Mutational analysis of a minibinder designed against a beta-hydroxyacyl-ACP dehydratase

The target is a beta-hydroxyacyl-ACP dehydratase from Bacteroidota.

Target sequence: MLTGDFFNIENLSQDNGSIKADIRLNAGHRIYSGHFPGMPVVPGVCQILIIKEVLCSCESDPALLSEAKVCKFINMMNPSDVSGLTCAITREELPGGGISFSGTLSDTNRTYLKIKGILRKENG

Starting binder sequence: DEEEEEEEFILNILEKLLKRLRKGEIKDIEEVKEIMKKLLRISLHGMNIEVDFEPEEEEEESEDERLQKYLRILESQIRFNIDEIKKRSQ

Predicted starting complex, target first:
């Protein structure tokens, strides 16, 4: 779980299948120390897990992420150069059980990530 | 004990990879994407995911500038994986 280590979730709200949260990155995290060629970049795994951890925090029943179908990294995310990072998710229940979702990470200037996936229960 | 040896082996591979990256020895964007996919899958504990690393191209971007974008993305993932292993060793 990366919440509390790489990022924190703030101002979480949900309405009618839409979820929105403000994300505060830990720009001082130890993985950013030392020499990058150029500027530091938030790892793709951290960006995916922001989406997952926001979504899972809104589930009353523990669901397992079983598949992320498409993940597009659009812009490099500099941990010190984001202005108002927002996680936005839409979700929809599937026939037969499970949840289809899509999510974005963006700030006022750029979109960093678009992802689509499916949450399923272990049995289903 | 075998798990500790496996982690040391993986850590050695990751640190060698990071050195190659810093020396400019990785110049093929498709190789970068393949390495990135493998490391990402490991860090997500085998989650099945199809990843598209297509940062927006800027007009008049040189091939070297484009390669550097992919190398920075790869370095961030390598650093994450190294940190995860070192965190478990404490």
């Amino acid at each position: 779980m990366l919440t509390g280590d790489f990022f924190n979730i703030e101002n979480l709200s949900q309405d009618n299948g839409s979820i929105k949260a403000d994300i505060r990155l830990n720009a001082g995290h130890r993985i950013y120390s030392g020499h990058f060629p150029g500027m530091p970049v938030v790892p793709g795994v951290c960006q995916i897990l922001i989406i997952k951890e926001v979504l899972c925090s809104c589930e009353s029943d523990p669901a397992l992420l079983s598949e992320a179908k498409v993940c597009k990294f659009i812009n490099m995310m500099n941990p010190s150069d984001v202005s108002g990072l927002t996680c936005a998710i839409t979700r929809e229940e599937l026939p037969g059980g499970g949840i289809s979702f899509s999510g974005t990470l963006s700030d006022t200037n750029r979109t960093y990530l678009k992802i689509k996936g499916i949450l399923r229960k272990e049995n289903g | 004990d075998e798990e500790e040896e496996e982690e040391e082996f993986i850590l050695n591979i990751l640190e060698k990879l990071l050195k190659r990256l810093r020396k400019g020895e990785i110049k093929d964007i498709e190789e970068v994407k393949e390495i990135m996919k493998k490391l990402l899958r490991i860090s997500l504990h085998g989650m099945n995911i199809e990843v598209d690393f297509e940062p927006e191209e800027e007009e008049e971007e040189s091939e070297d500038e484009r390669l550097q974008k992919y190398l920075r993305i790869l370095e961030s993932q390598i650093r994450f994986n190294i940190d995860e292993i070192k965190k478990r060793s404490q």

All structures and effects described here come from computational prediction, and none has been confirmed by experiment.

Mutant 1. V51I/F80I is made on the starting binder, which is the template until a mutant outperforms it. Binder V51, in the strand, rests on target F73, and F80, in the third helix, lies against target L2, F6, P43, V45 and C46. The predicted effect is strongly negative. I51 loses F73 and only grazes target C71, while I80 gives up L2 and C46. Isoleucine probably cannot cover this broad hydrophobic patch as a ring does, although the lost packing at 51 may matter as much.

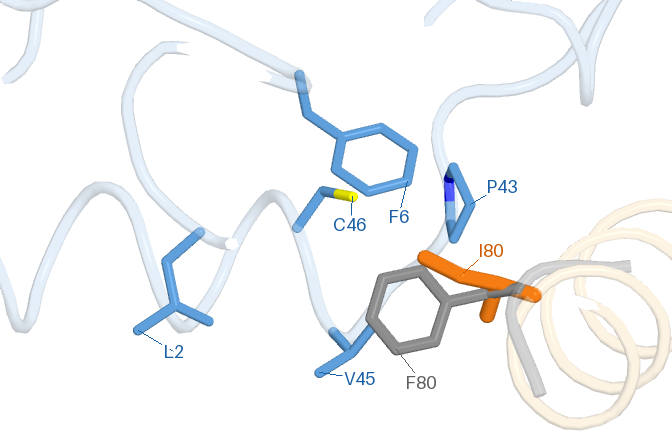
F80I beside target L2, F6, P43, V45 and C46, with the old side chain in gray, the new one in orange and target residues in blue. In every panel, a dashed line is a polar contact in that particular model; a bond that most other predictions lack is treated as absent in the text.

Mutant 2. R22K/L40F alters the first and second helices. Binder R22 just brushes target H35, and L40 contacts target V45 and I48. Computed binding goes down. K22 hydrogen bonds to the backbone of target G34, and F40 keeps the leucine's partners while adding target G44 and F73. These added contacts do not explain the decline, though a rigid ring may fit less comfortably here than leucine.

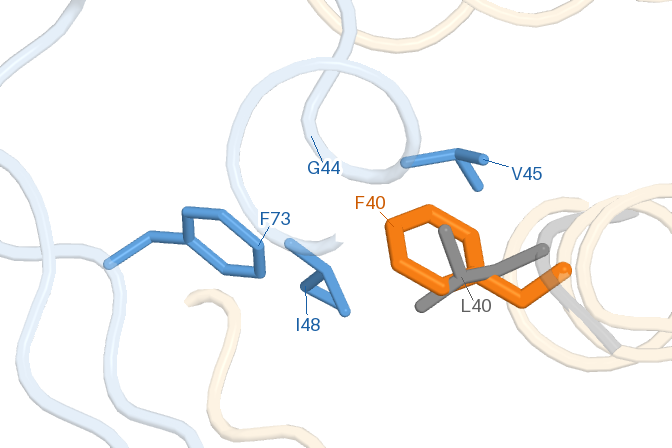
L40F with target G44, V45, I48 and F73.

Mutant 3. I73M/S76I changes the third helix, where binder I73 touches target M76 and binder S76 sits against target V41 and P43. The pair is predicted to be neutral. M73 keeps the same partner, and I76 extends its contacts to target I31, Y32 and H35. There appears to be room for a branched hydrophobic residue at 76, but filling it brings no net gain in this combination.

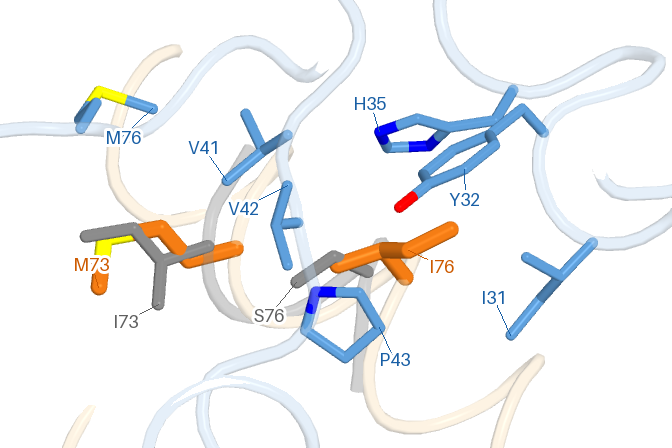
S76I and I73M near target I31, Y32, H35, V41, P43 and M76.

Mutant 4. E50R/D52E lies in the binder strand, which pairs with the edge of a target strand. The backbone of E50 hydrogen bonds to target C71, and that of D52 to target C71 and F73, with D52 also lying against target K72. Computed binding is essentially unchanged. The pairing persists and extends, with R50 bonding to target A68 and binder E54 to F73, and E52 also touches target V70. Since the pairing uses main-chain atoms, it plausibly tolerates even a charge reversal at 50.

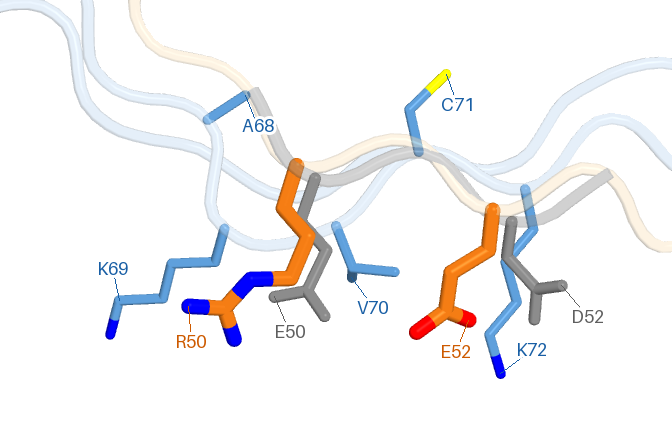
D52E and E50R along target A68, K69, V70, C71 and K72.

Mutant 5. In I49W/S76L, the residues replaced are binder I49, which precedes the strand and contacts target A68 and C71, and binder S76, next to target V41 and P43. This mutant is a much poorer predicted binder. W49 additionally reaches target I48 and I115, and L76 trades P43 for target Y32 and P40. Backbone bonds from binder N48 to target A68 and from binder E56 to target I74 disappear. One or both larger side chains may be levering the binder out of its seat.

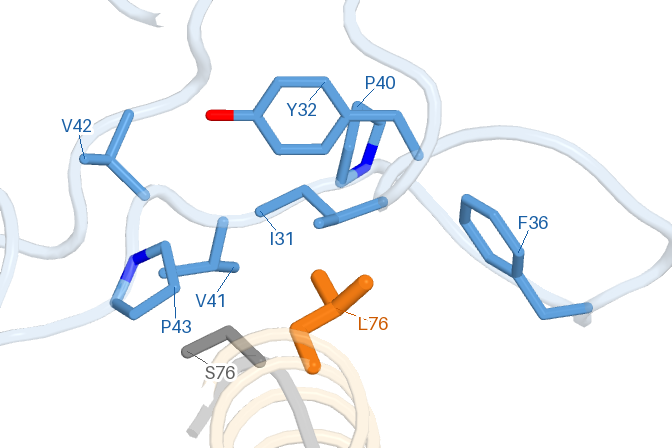
S76L among target I31, Y32, F36, P40, V41, V42 and P43.

Mutant 6. L44Y/V51L replaces binder L44, which meets target V45, I48 and L49 from the second helix, and binder V51, the neighbor of target F73. The combination is predicted to be strongly deleterious. Y44 exchanges I48 for target L65, L51 moves from F73 to target C71, and binder S43 and I49 lose contacts as well. Tyrosine may be too large and polar for this aliphatic patch. Position 51 also leaves F73 in mutant 1, suggesting that valine's size matters, though neither mutant tests it alone.

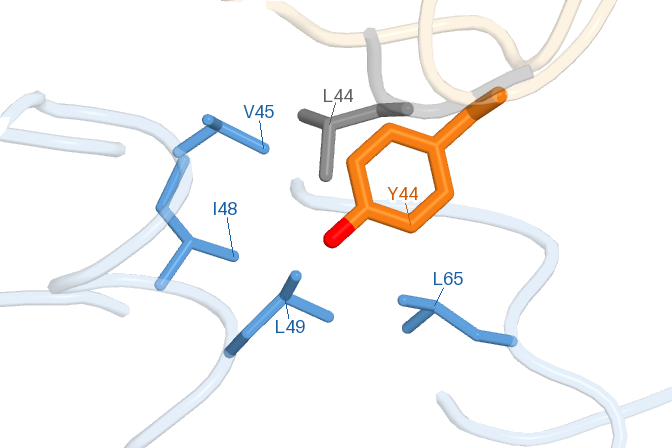
L44Y with target V45, I48, L49 and L65.

Mutant 7. M36L/E75K combines binder M36, a second-helix residue with no consistent target contact, and binder E75, which leans on target F36 from the third helix. The predicted effect is strongly negative. The model cannot place this mutant on the target with confidence, so its contacts offer no explanation. The charge reversal or altered packing within the binder could be responsible.

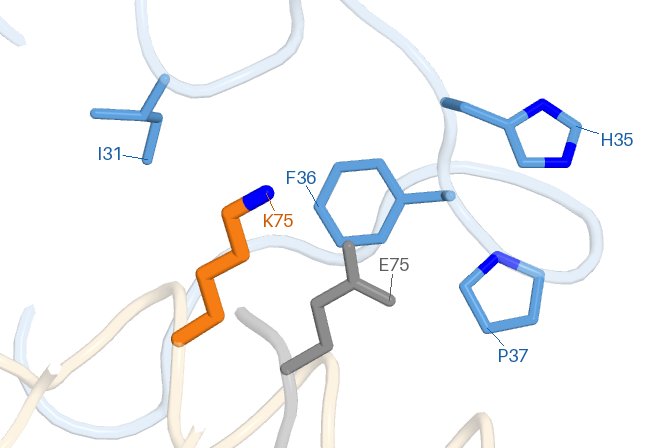
E75K, superimposed on the template's pose, with target I31, H35, F36 and P37.

Mutant 8. L44V/E56R affects binder L44, set against target V45, I48 and L49, and binder E56, in the loop after the strand, which touches target I74 and forms a backbone bond with it. The mutant is inferior by the score. V44 scarcely reaches V45, and R56 keeps the backbone bond but not the packing. Valine is probably too short for this patch. Together with mutant 6, this suggests that leucine is about the appropriate size, although R56 may contribute to the loss.

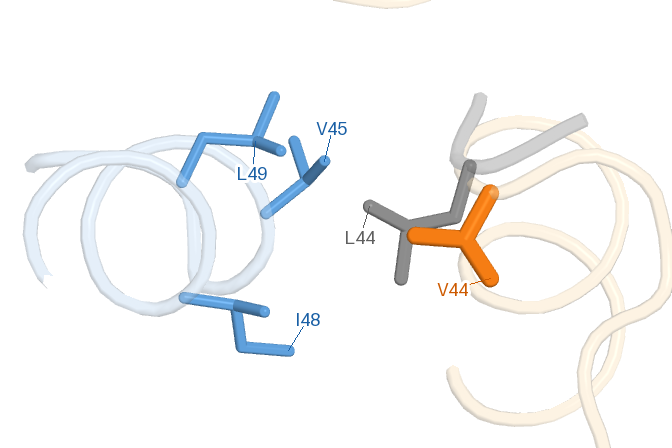
L44V facing target V45, I48 and L49.

Mutant 9. N48P/E50H concerns the approach to the strand, where the backbones of binder N48 and E50 bond to target A68 and C71, respectively. The predicted effect is negligible. Both bonds survive, H50 also bonds to A68, and binder M47 picks up target E67. Proline has no amide hydrogen, so position 48 presumably bonds through its carbonyl, which would explain why the ring is tolerated.

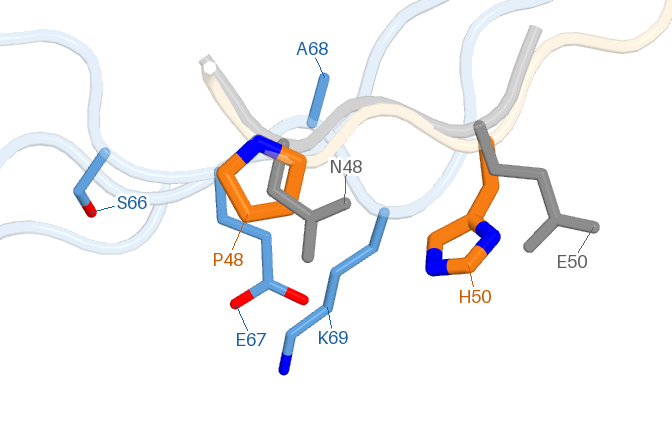
E50H and N48P beside target S66, E67, A68 and K69.

Mutant 10. S43W/K69L replaces binder S43, which touches target V45 from the second helix, and binder K69, which touches target M76 from the third. Computed binding falls. W43 finds no partner beyond V45, and L69 makes only glancing contact with target I74 and M76. Binder M36 and L40 gain target F73, but binder L44 leaves target I48 and L49, and the backbone bond at 48 breaks. The tryptophan may be displacing its helix, while leucine may lack the reach of lysine.

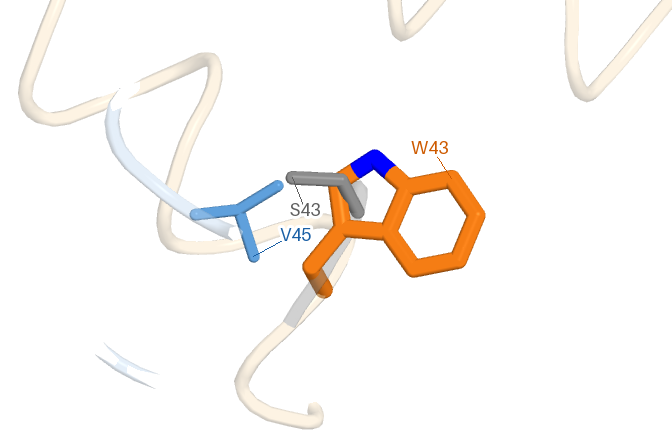
S43W next to target V45.

Mutant 11. E56P/S76L changes binder E56, backbone-bonded to target I74, and binder S76, which contacts target V41 and P43. It is far inferior by the score. P56 loses I74 and settles on target N75, L76 shifts to target I31, Y32 and F36, and the bond from binder N48 to target A68 is again lost. Leucine at 76 leaves P43 here and in mutant 5, whereas isoleucine retains it. Shape may therefore matter more than bulk, but proline could also be distorting the loop.

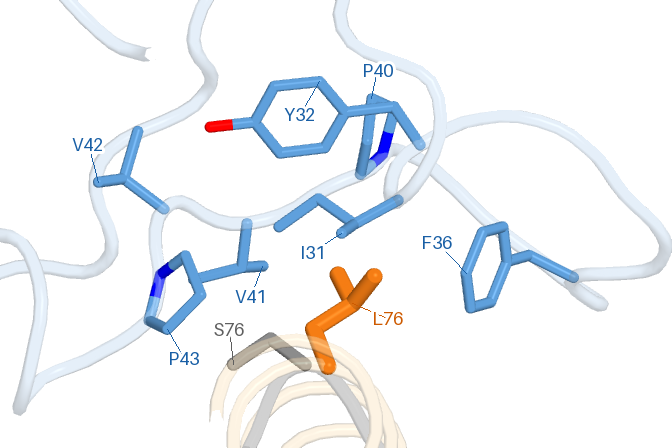
S76L with target I31, Y32, F36, P40, V41, V42 and P43.

Mutant 12. P55Y/E56K sits in the loop after the strand. Binder P55 lightly touches target F73 and I74, and E56 both packs against and bonds to I74. The change is predicted to be neutral. Y55 spreads over target F73, N75 and M76, and K56 preserves the interactions with I74. Binder L40 loses target V45 and the backbone bond at 48 breaks, so gains and losses may cancel. A positive charge at 56 seems acceptable, which points more toward L44V in mutant 8.

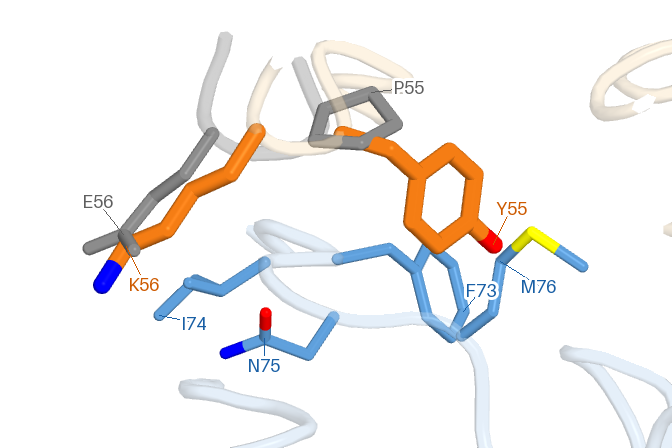
P55Y and E56K against target F73, I74, N75 and M76.

Mutant 13. E50Y/R72M replaces binder E50, paired through its backbone with target C71, and binder R72, which lies across target M39 and M76 from the third helix. The result is a poorer predicted binder. Y50 keeps the pairing and M72 adds target P37 and V41, while binder L40 loses target I48. The contacts give no clear cause. Since other residues are tolerated at 50, losing arginine's polar tip is a plausible one, but tyrosine is not excluded.

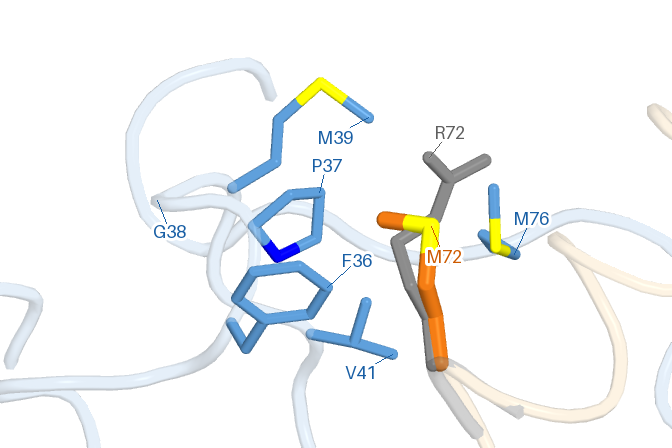
R72M near target F36, P37, G38, M39, V41 and M76.

Mutant 14. Q68E/I73A alters binder Q68, which has no stable contact with the target, and binder I73, which rests on target M76. Computed binding holds level. E68 skims target F36, A73 touches target V41 and M76, and binder Y70 also reaches M76. With alanine and methionine both appearing in neutral mutants, position 73 seems undemanding about size.

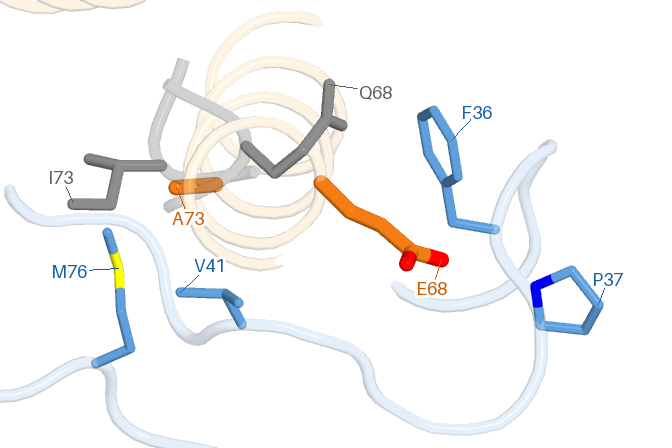
I73A and Q68E with target F36, P37, V41 and M76.

Mutant 15. N48P/F53L flanks the strand pairing. Binder N48 is backbone-bonded to target A68, and binder F53 lies on target F73. The pair is predicted to be beneficial and becomes the new template. P48 keeps its bond and L53 only grazes F73, while binder M36 and L40 move onto that ring and L40 also meets target G44. The backbone bonds from binder D52 to F73 and from binder E56 to target I74 are lost. The smaller residue at 53 may let the second helix close in, and proline may stiffen the loop. N48P is neutral alongside E50H, which hints at a role for F53L without isolating it.

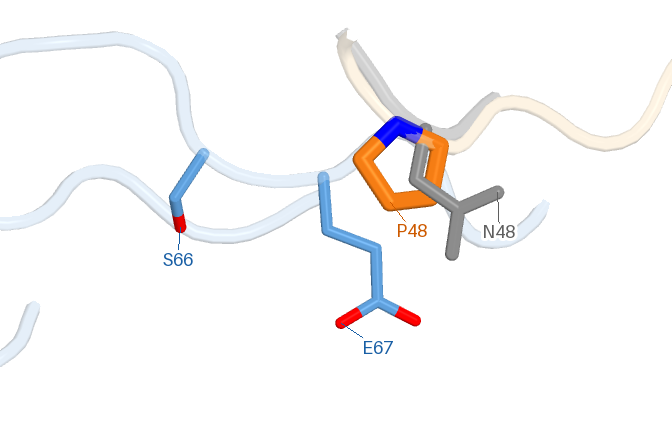
N48P beside target S66 and E67.

Mutant 16. D52E/E56D is made on the N48P/F53L template. There, binder D52 bonds to the backbone of target C71 and touches target K72, while binder E56 contacts K72 and target I74 and forms salt bridges with K72 and target K114. Computed binding goes up, and both mutations are carried into the template. E52 restores the backbone bond to target F73. D56 gives up the salt bridges but stays on I74 and hydrogen bonds to target N75, and binder E54 now salt-bridges K72 and pairs with F73. The shorter acid at 56 may free K72 for E54 and allow a longer strand pairing. D52E is neutral in the context of mutant 4, so the gain may depend on the combination.

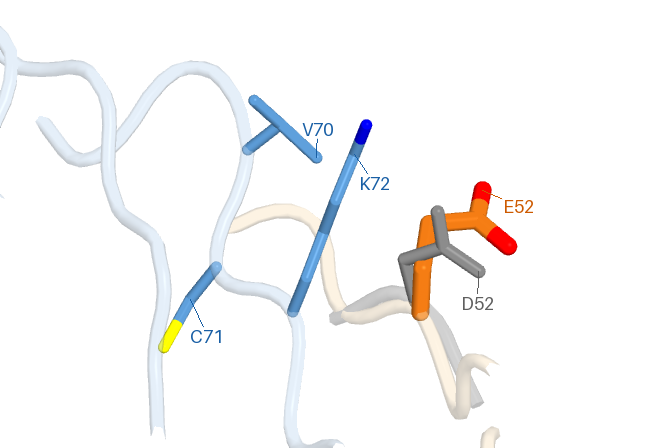
D52E with target V70, C71 and K72.

Mutant 17. E54Q/K69R is made on the updated template. Binder E54 lies against target K72 in a salt bridge and pairs with target F73. Binder K69 hydrogen bonds to the backbone of target I74 and contacts I74, N75 and M76. The predicted effect is strongly negative. Q54 keeps the backbone pairing but loses K72. R69 retains its hydrogen bond yet packs only against M76, and binder D56 slips off I74. Removing the charge opposite K72 is a likely cause, although the broader arginine tip may also fit poorly.

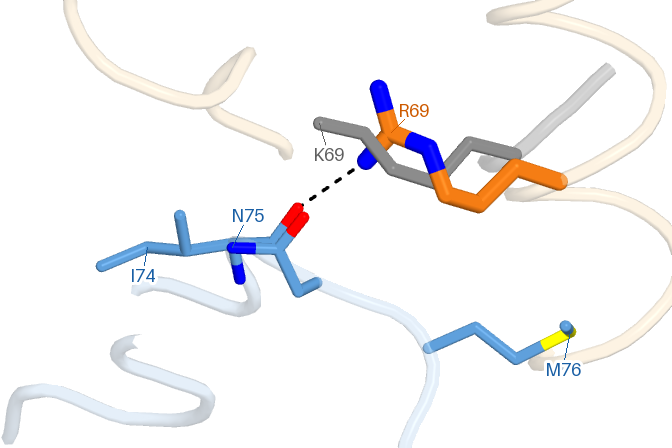
K69R with target I74, N75 and M76.

Mutant 18. S43A/E50K changes binder S43, in contact with target V45, and binder E50, whose backbone bonds to target A68 and C71. The mutant is equivalent to the template by the score and is not retained. A43 and K50 reproduce the old contacts, and binder E52 adds target V70. This suggests that 43 needs a small side chain more than a hydroxyl, and that 50 contributes mainly its backbone.

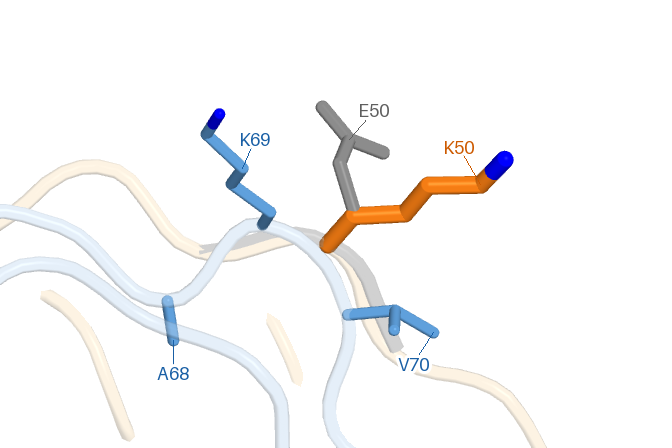
E50K along target A68, K69 and V70.

The best design is mutant 16, which carries N48P/D52E/F53L/E56D relative to the start. It is a far better predicted binder than the starting sequence, and its interface is modelled with confidence.

Final binder sequence: DEEEEEEEFILNILEKLLKRLRKGEIKDIEEVKEIMKKLLRISLHGMPIEVELEPDEEEEESEDERLQKYLRILESQIRFNIDEIKKRSQ

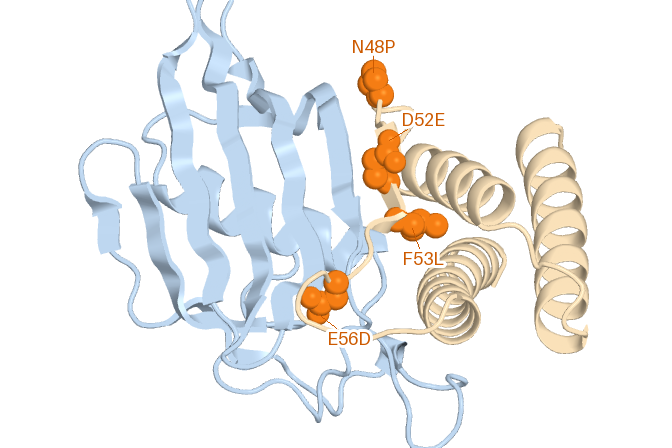
The final complex, with the target in pale blue, the binder in pale orange and side chains that differ from the start as orange spheres.

The predictions favor a binder that pairs its backbone with the target edge from A68 to F73 and packs helices beside it. Because every mutant is double, preferences at single positions remain inferences. Along the edge, the favored binder residues are proline at 48, isoleucine at 49, glutamate at 52 and 54 near target K72, and aspartate at 56 against target I74 and N75. Position 50 accepts varied charged or polar residues. Target F73 is best surrounded by modest hydrophobic side chains, namely binder M36, L40, V51 and L53.

The hydrophobic surface around target V45 favors leucine at binder 40 and 44, a small residue at 43 and phenylalanine at 80. The best design also keeps long basic residues at binder 69 and 72 beside target M76, and binder D83 salt-bridged to target R30. The predictions argue against aromatic residues at binder 40, 43, 44 and 49, shortening 44 or 80, enlarging 51, placing leucine at 76 or proline at 56, replacing K69 or R72, and removing the negative charge at 54 or 75. Extra contacts alone do not reliably raise computed binding against this target.